Our target is small ribosomal subunit protein uS11, with this sequence: MAKPAARPRKKVKKTVVDGIAHIHASFNNTIVTITDRQGNALSWATSGGSGFRGSRKSTPFAAQIAAERAGQAALEYGLKNLDVNVKGPGPGRESAVRALNSCGYKIASITDVTPIPHNGCRPPKKRRV

We start from this 63-residue minibinder: QFGYPEEESNRIMAIYVRAEDGTIEAPQYLLDNIDYYVPDEMPEMKQILIESLEEYIAIERNQ

Predicted starting complex, target first:
Amino acid sequence: MAKPAARPRKKVKKTVVDGIAHIHASFNNTIVTITDRQGNALSWATSGGSGFRGSRKSTPFAAQIAAERAGQAALEYGLKNLDVNVKGPGPGRESAVRALNSCGYKIASITDVTPIPHNGCRPPKKRRV
Amino acid sequence: QFGYPEEESNRIMAIYVRAEDGTIEAPQYLLDNIDYYVPDEMPEMKQILIESLEEYIAIERNQ
């Protein structure tokens, strides 16, 4: 496949064997973004964009659907191996990981990168003298 | 996705993912400048990212 000039303004189907799945499980939505190891996004999907409304957007099933959609879209790049980074308080991280596995990816690692409250804001800012 | 150009939406999502690297400052900066990063032609994407960033920041501040 011939490449367009510079950073392609058209799709260039590259082969990406190793990637990272970024799962943000918020209270209102689950966002799954699949990137290469340099952080360039290959695909993304959300539970809200998958037809779920209201409180149902943050269920384990909604997370599963979002992960399936993003994972299926990323297969066109030849992606085989995923490291999974999970953030946020929402339920369904296990469901999202299982969905990526069902798409045929090899899940190499799963990391919960949710910020720990005591780590960055021990005292309330500007409250001390 | 929402019918947006795939390359542009992927670029914006890459910026969003990097903003979630575990510090509160990057998500706040992106939220404060969201109209610069996400064009008005992508309103569904903009709203989804705004809501996600607001919730993320609120959780981190609620120490």

All the structures and effects here come from computation, and none from experiment.

The first variant is p.Arg18Lys. Arg18, on the binder's first helix, only grazes the target's Gln38, Gly39 and Asn40. The predicted binding outlook is likely neutral, so we keep the starting design. The lysine finds no lasting partner, and trading one positive charge for another at the rim probably matters little.

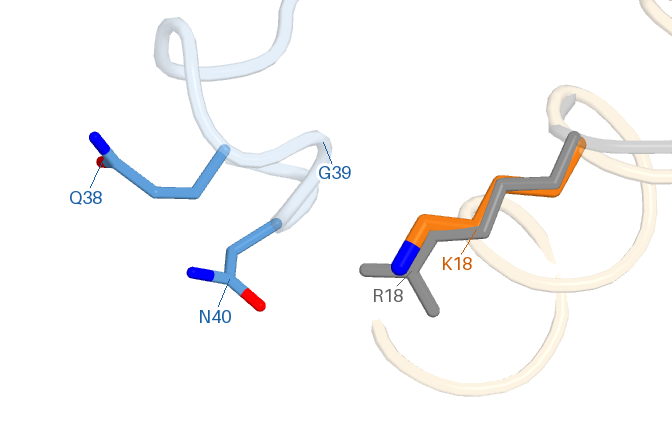
Here is p.Arg18Lys, with the old side chain in gray, the new one in orange, and the target's Gln38, Gly39 and Asn40 in blue. Each close-up shows one of several predicted models, with close polar atoms joined by dashes; only those that persist from model to model count as bonds in the text.

Next is p.Ser52Thr, on the third helix, where the serine hydrogen-bonds to the target's His24. Predicted binding after this change is about the same, and serine stays. Threonine rests against the target's His24 and Ile31 instead, and the binder shifts its pose. The extra methyl group may roughly repay the lost hydrogen bond.

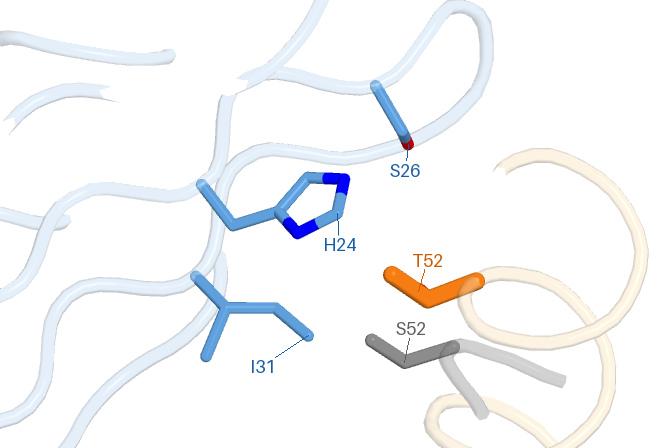
This is p.Ser52Thr with the target's His24, Ser26 and Ile31.

Now take p.Glu20Ile, on the first helix. The glutamate lies against the target's His24 and Lys87, hydrogen-bonding to the histidine and, through its backbone, to the lysine. Relative to the best design so far, predicted binding improves, and we carry Ile20 forward. Isoleucine keeps both packing contacts and the backbone bond, while the binder's Tyr56 gains a hydrogen bond to the backbone of the target's Ala25. A nonpolar side chain may suit the histidine ring and lysine stem better, though other contacts also come and go.

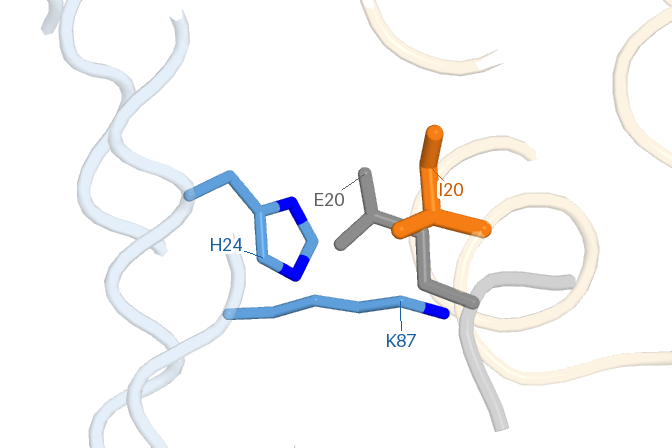
We see p.Glu20Ile beside the target's His24 and Lys87.

In p.Val17Ala/p.Leu49Phe, two changes come together. Val17, on the first helix, sits against the target's His22, His24 and Thr33, and Leu49, on the third, brushes the target's Ile31. Per the model, binding moves sharply downward, and we keep neither. Ala17 hardly reaches His24, Phe49 makes no stable target contact, and the binder's Tyr56 loses its contacts with the target's His24 and Ala25. Lost valine packing is a plausible cause, but the bulky phenylalanine could also disturb the binder.

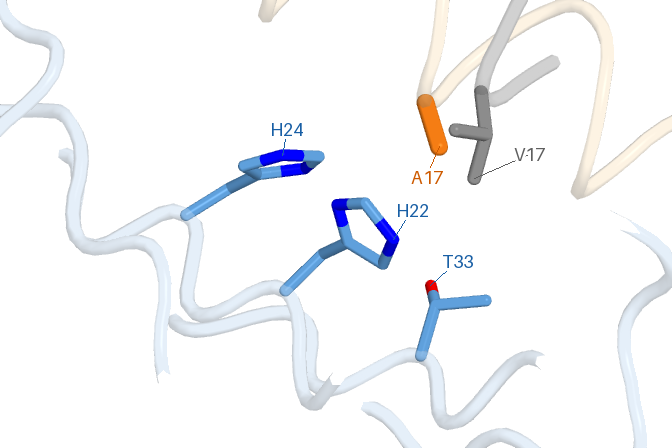
The p.Val17Ala change appears with the target's His22, His24 and Thr33.

With p.Glu6Lys, we reverse a charge on the first helix, where the glutamate currently has no regular partner on the target. The computed outlook is likely neutral, so Glu6 remains. Lysine does form a salt bridge with the target's Glu76, but water competes for charged groups, which may be why the pairing adds so little.

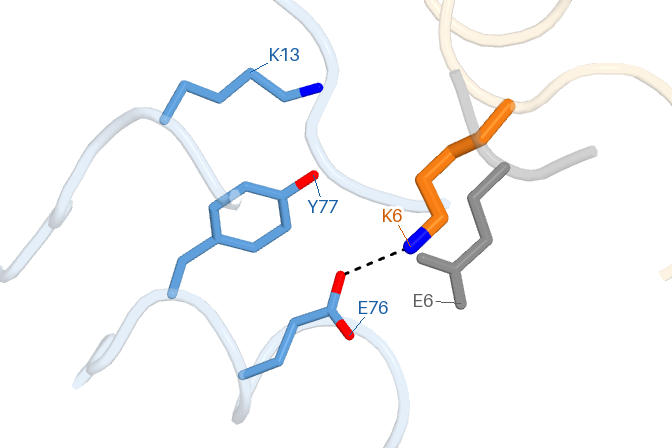
Here is p.Glu6Lys with the target's Lys13, Glu76 and Tyr77.

On the second helix we have p.Pro27Lys, replacing a proline that makes no sustained contact with the target. Binding after this change is predicted to be stronger, and Lys27 joins the best design so far. The lysine sits near the target's Lys87, a like charge, so its contacts don't explain the gain. The binder's Glu60 does pick up packing against the target's Pro115, and removing a proline might let the helices settle differently.

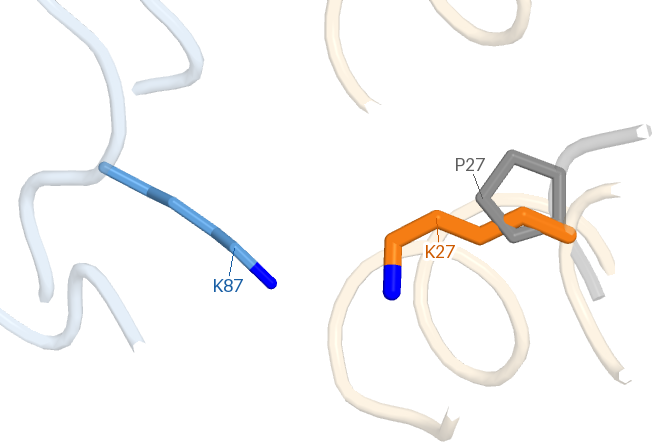
This is p.Pro27Lys with the target's Lys87.

At the binder's C-terminus comes p.Gln63Ser, where the glutamine just skims the target's Ile116. Against the best design so far, modelled binding is essentially unchanged, and we keep Gln63. The serine's backbone hydrogen-bonds to the target's His118, but a bond at a presumably mobile chain end may be worth little.

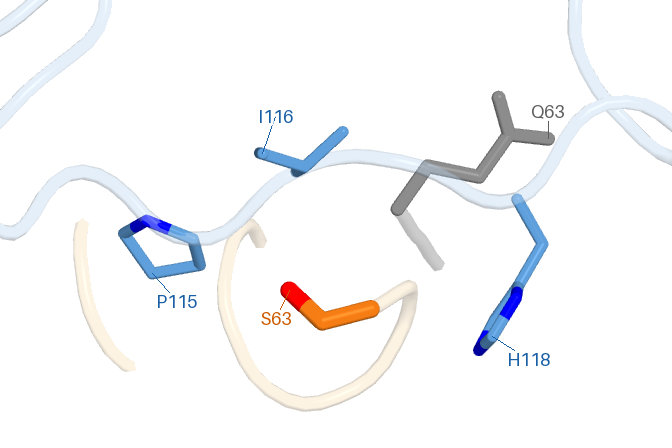
We see p.Gln63Ser with the target's Pro115, Ile116 and His118.

Consider p.Val17Ala/p.Tyr56Met. Val17 now touches the target's His22 and Thr33. Tyr56, on the third helix, lies against the target's His24, Ser26, Lys87 and Gly88, and hydrogen-bonds to the backbone at Ala25 and Lys87. The model has binding moving downward, so both changes are dropped. Alanine retains only His22, and methionine makes just glancing contacts. Both positions lose packing, and either could account for the decline.

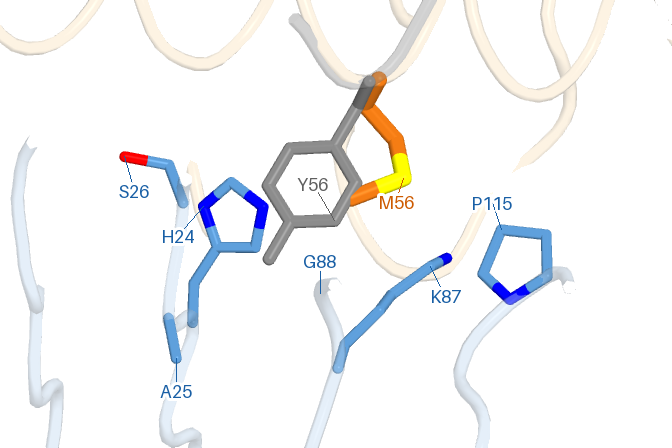
The p.Tyr56Met change appears with the target's His24, Ala25, Ser26, Lys87, Gly88 and Pro115.

Both changes in p.Ser9Phe/p.Asp21Trp fall on the first helix. Ser9 touches and hydrogen-bonds to the target's Trp44, while Asp21 grazes the target's His22, His24 and Lys87. The predicted outlook is strongly negative, and neither is kept. Phe9 still meets Trp44 but cannot make the bond. Trp21 hydrogen-bonds to His22 and reaches the target's Asn85 and Val113, while the binder's Gln1 and Phe2 lose contacts. One or both large rings may be nudging the N-terminus out of place.

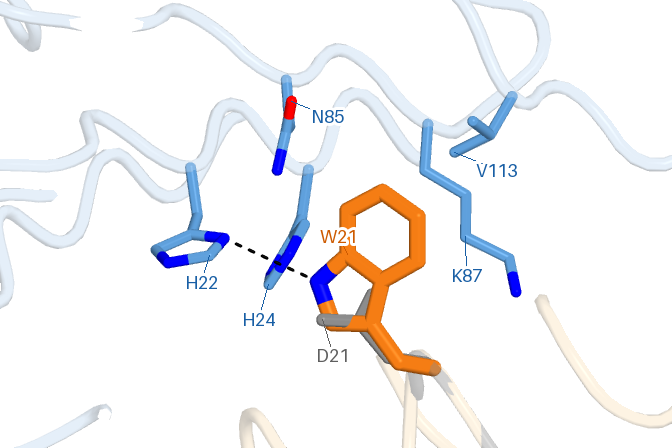
Here is p.Asp21Trp with the target's His22, His24, Asn85, Lys87 and Val113.

We turn to p.Met45Ile, on the third helix, where methionine leans on the target's Trp44. Expected binding afterward is about the same, so Met45 stays. Isoleucine leans on that same ring, which suggests that either medium-sized hydrophobic side chain can serve.

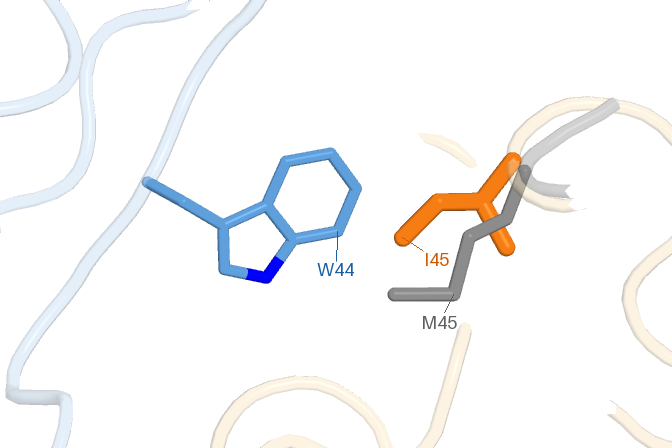
This is p.Met45Ile beside the target's Trp44.

Now we have p.Gly3Asp/p.Tyr56Phe. Gly3, in the binder's opening loop, has no persistent target contact. Tyr56, you recall, sits against the target's His24, Ser26, Lys87 and Gly88 and bonds to the backbone there. Relative to the best design so far, predicted binding improves greatly, and both changes go forward. Phe56 gives up the hydrogen bonds, keeps the packing and extends it to the target's Ala25, while Asp3 finds no regular partner. The ring may seat better with no hydroxyl to bury, but the aspartate could be shaping the loop, and we can't credit either alone.

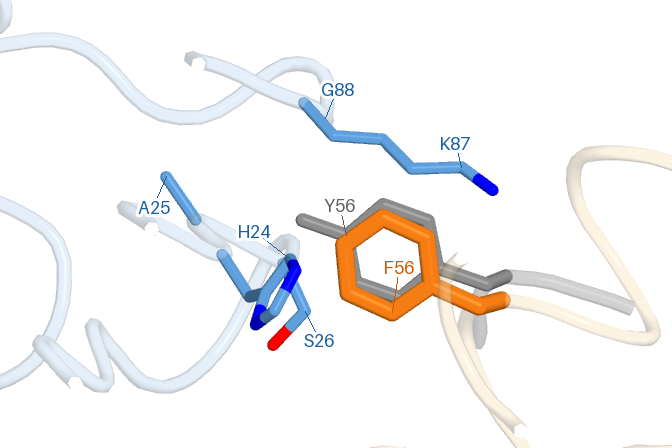
We see p.Tyr56Phe with the target's His24, Ala25, Ser26, Lys87 and Gly88.

In p.Tyr16Val, we replace a first-helix tyrosine that rests on the target's His24 and Ile31. Per the model, binding moves neither up nor down to any real degree, and Tyr16 is retained. Valine holds neither contact, so this ring seems dispensable, although new packing between the binder's Glu55 and the target's Phe27 may compensate.

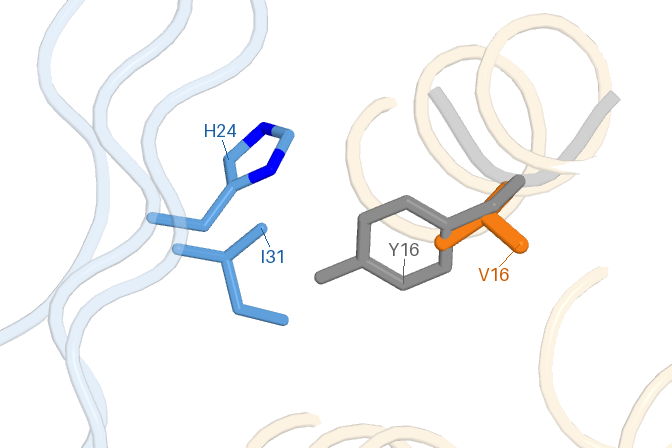
The p.Tyr16Val change appears with the target's His24 and Ile31.

The variant p.Tyr16Phe/p.Phe56Met alters that same tyrosine, on the target's His24 and Ile31, along with the phenylalanine covering the target's His24, Ala25, Ser26, Lys87 and Gly88. The computed outlook is likely negative, and we take neither change. Phe16 keeps only Ile31. Met56 touches the target's His24, Lys87 and Pro115 but lets go of the rest. Since position 16 tolerates even valine, losing the ring at 56 is the likelier cause, though this pair doesn't isolate it.

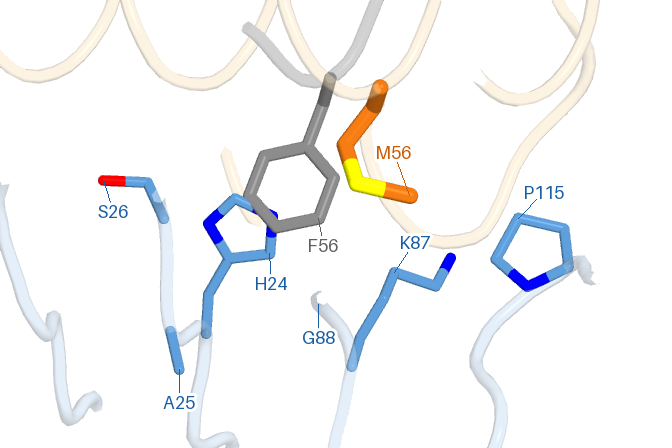
Here is p.Phe56Met with the target's His24, Ala25, Ser26, Lys87, Gly88 and Pro115.

Back in the opening loop is p.Phe2Val, where the phenylalanine lies against the target's Trp44 and Gly49. Binding after this change is predicted to be weaker, so Phe2 stays. Valine keeps no hold on the target, and the binder's Gln1 loses its backbone-directed hydrogen bonds to the target's Trp44 and Thr46, along with its packing on Ala45. The ring probably anchors this whole end of the binder.

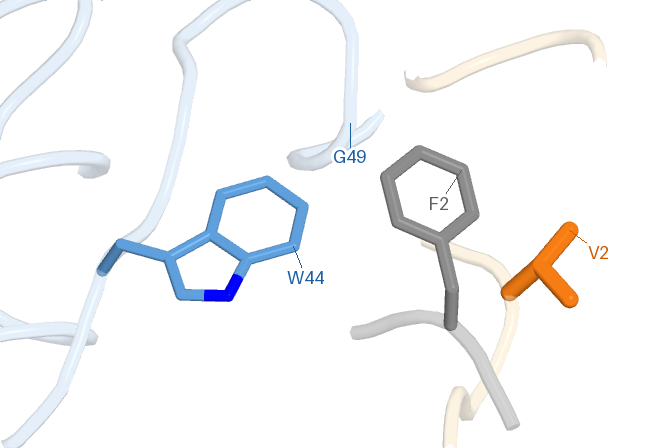
This is p.Phe2Val with the target's Trp44 and Gly49.

On the third helix, take p.Ile48Lys/p.Leu49Lys. Ile48 nestles against the target's Ile31 and Thr46, and Leu49 lightly touches Ile31. Compared with the best design so far, modelled binding deteriorates severely, and both changes are discarded. Lys48 only skims the target's Thr46 and Gly48, Lys49 hardly reaches the target's Trp44, and the binder's Gln1 again loses its grip. Charges are costly to bury, so the lysines likely spoil a nonpolar contact, the binder's own core, or both.

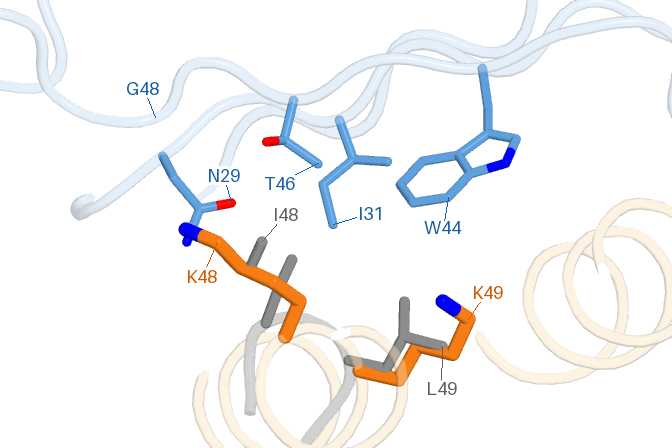
We see p.Ile48Lys/p.Leu49Lys with the target's Asn29, Ile31, Trp44, Thr46 and Gly48.

Then there is p.Ala14Val, on the first helix, where alanine brushes the target's Gly39 and Ala41. According to the model, binding moves downward, and we keep Ala14. Valine makes fuller contact, with the target's Asn40 and Ala41, yet the binder's Glu6 loses a salt bridge it has by now formed with the target's Lys13. The branched side chain may crowd this spot, and valine is also less suited to a helix than alanine.

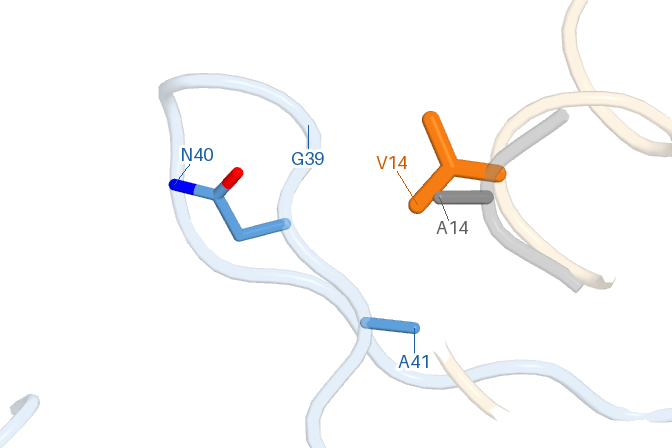
The p.Ala14Val change appears with the target's Gly39, Asn40 and Ala41.

With p.Phe56Gln, we return to the ring that covers the target's His24, Ala25, Ser26, Lys87 and Gly88. The predicted outlook is likely negative, so Phe56 remains. Glutamine packs only against Lys87, and the binder's Val17 and Asp21 both lose contact with His24. This single change shows that position 56 matters in the model, probably because a flat ring covers the patch better than a flexible chain, which also fits the methionine variants.

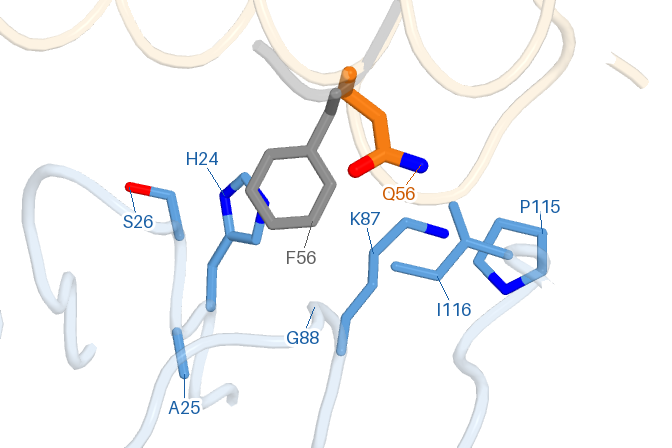
Here is p.Phe56Gln with the target's His24, Ala25, Ser26, Lys87, Gly88, Pro115 and Ile116.

Next comes p.Glu51Gln, on the third helix, where the glutamate has only a fleeting contact with the target's Lys57. Predicted binding afterward is about the same, and Glu51 stays. Glutamine merely grazes the target's Asn28, so the charge at this peripheral position appears to count for little.

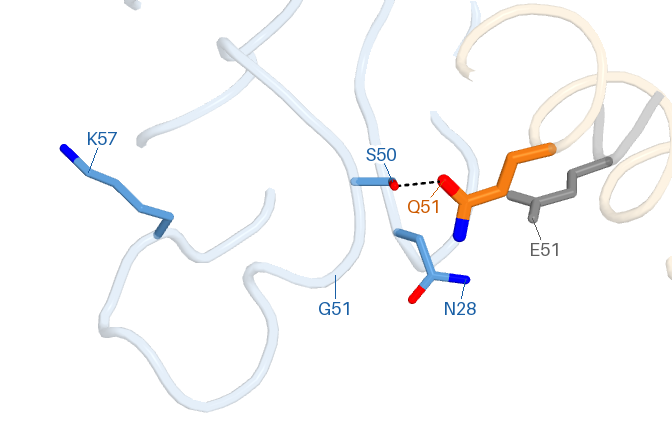
This is p.Glu51Gln with the target's Asn28, Ser50, Gly51 and Lys57.

The best design overall carries p.Gly3Asp/p.Glu20Ile/p.Pro27Lys/p.Tyr56Phe. It is predicted to bind far better than the start, with a confidently modelled interface, and this is its sequence: QFDYPEEESNRIMAIYVRAIDGTIEAKQYLLDNIDYYVPDEMPEMKQILIESLEEFIAIERNQ

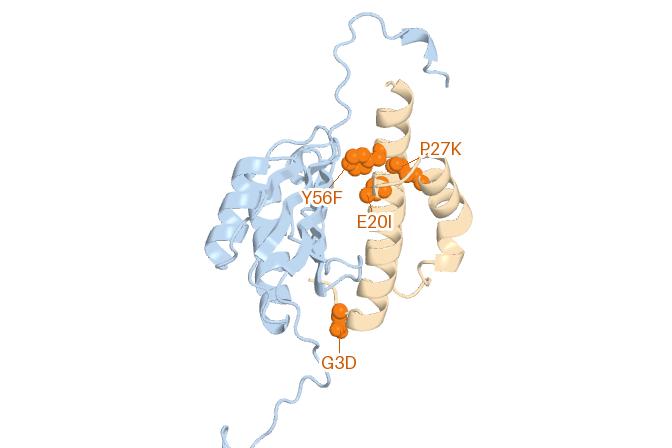
The whole final complex has the target in pale blue, the binder in pale orange, and the side chains that differ from the start as orange spheres.

So what does this target want from a binder? The predictions favor nonpolar packing in two areas. Around the target's His24 and Lys87, they favor an aromatic ring at binder position 56, phenylalanine in the best design, and isoleucine over glutamate at 20. Valine at 17 probably helps too, though it is only ever changed in pairs. Around the target's Trp44 and Ile31, they favor phenylalanine at binder position 2, accept methionine or isoleucine at 45, and prefer the hydrophobic pair at 48 and 49. The binder's Lys27 and Asp3 belong to the favored design as well, although contacts explain neither and Asp3 is never tested alone.

Binder positions 6, 16, 18, 51, 52 and 63 tolerate the changes tried singly there, and an extra salt bridge or hydrogen bond at the rim brings no clear predicted gain. The predictions advise against swapping the rings at binder positions 2 and 56 for the nonaromatic side chains we have seen, putting lysines at both 48 and 49, enlarging Ala14 to valine, or placing large rings at 9 and 21 together.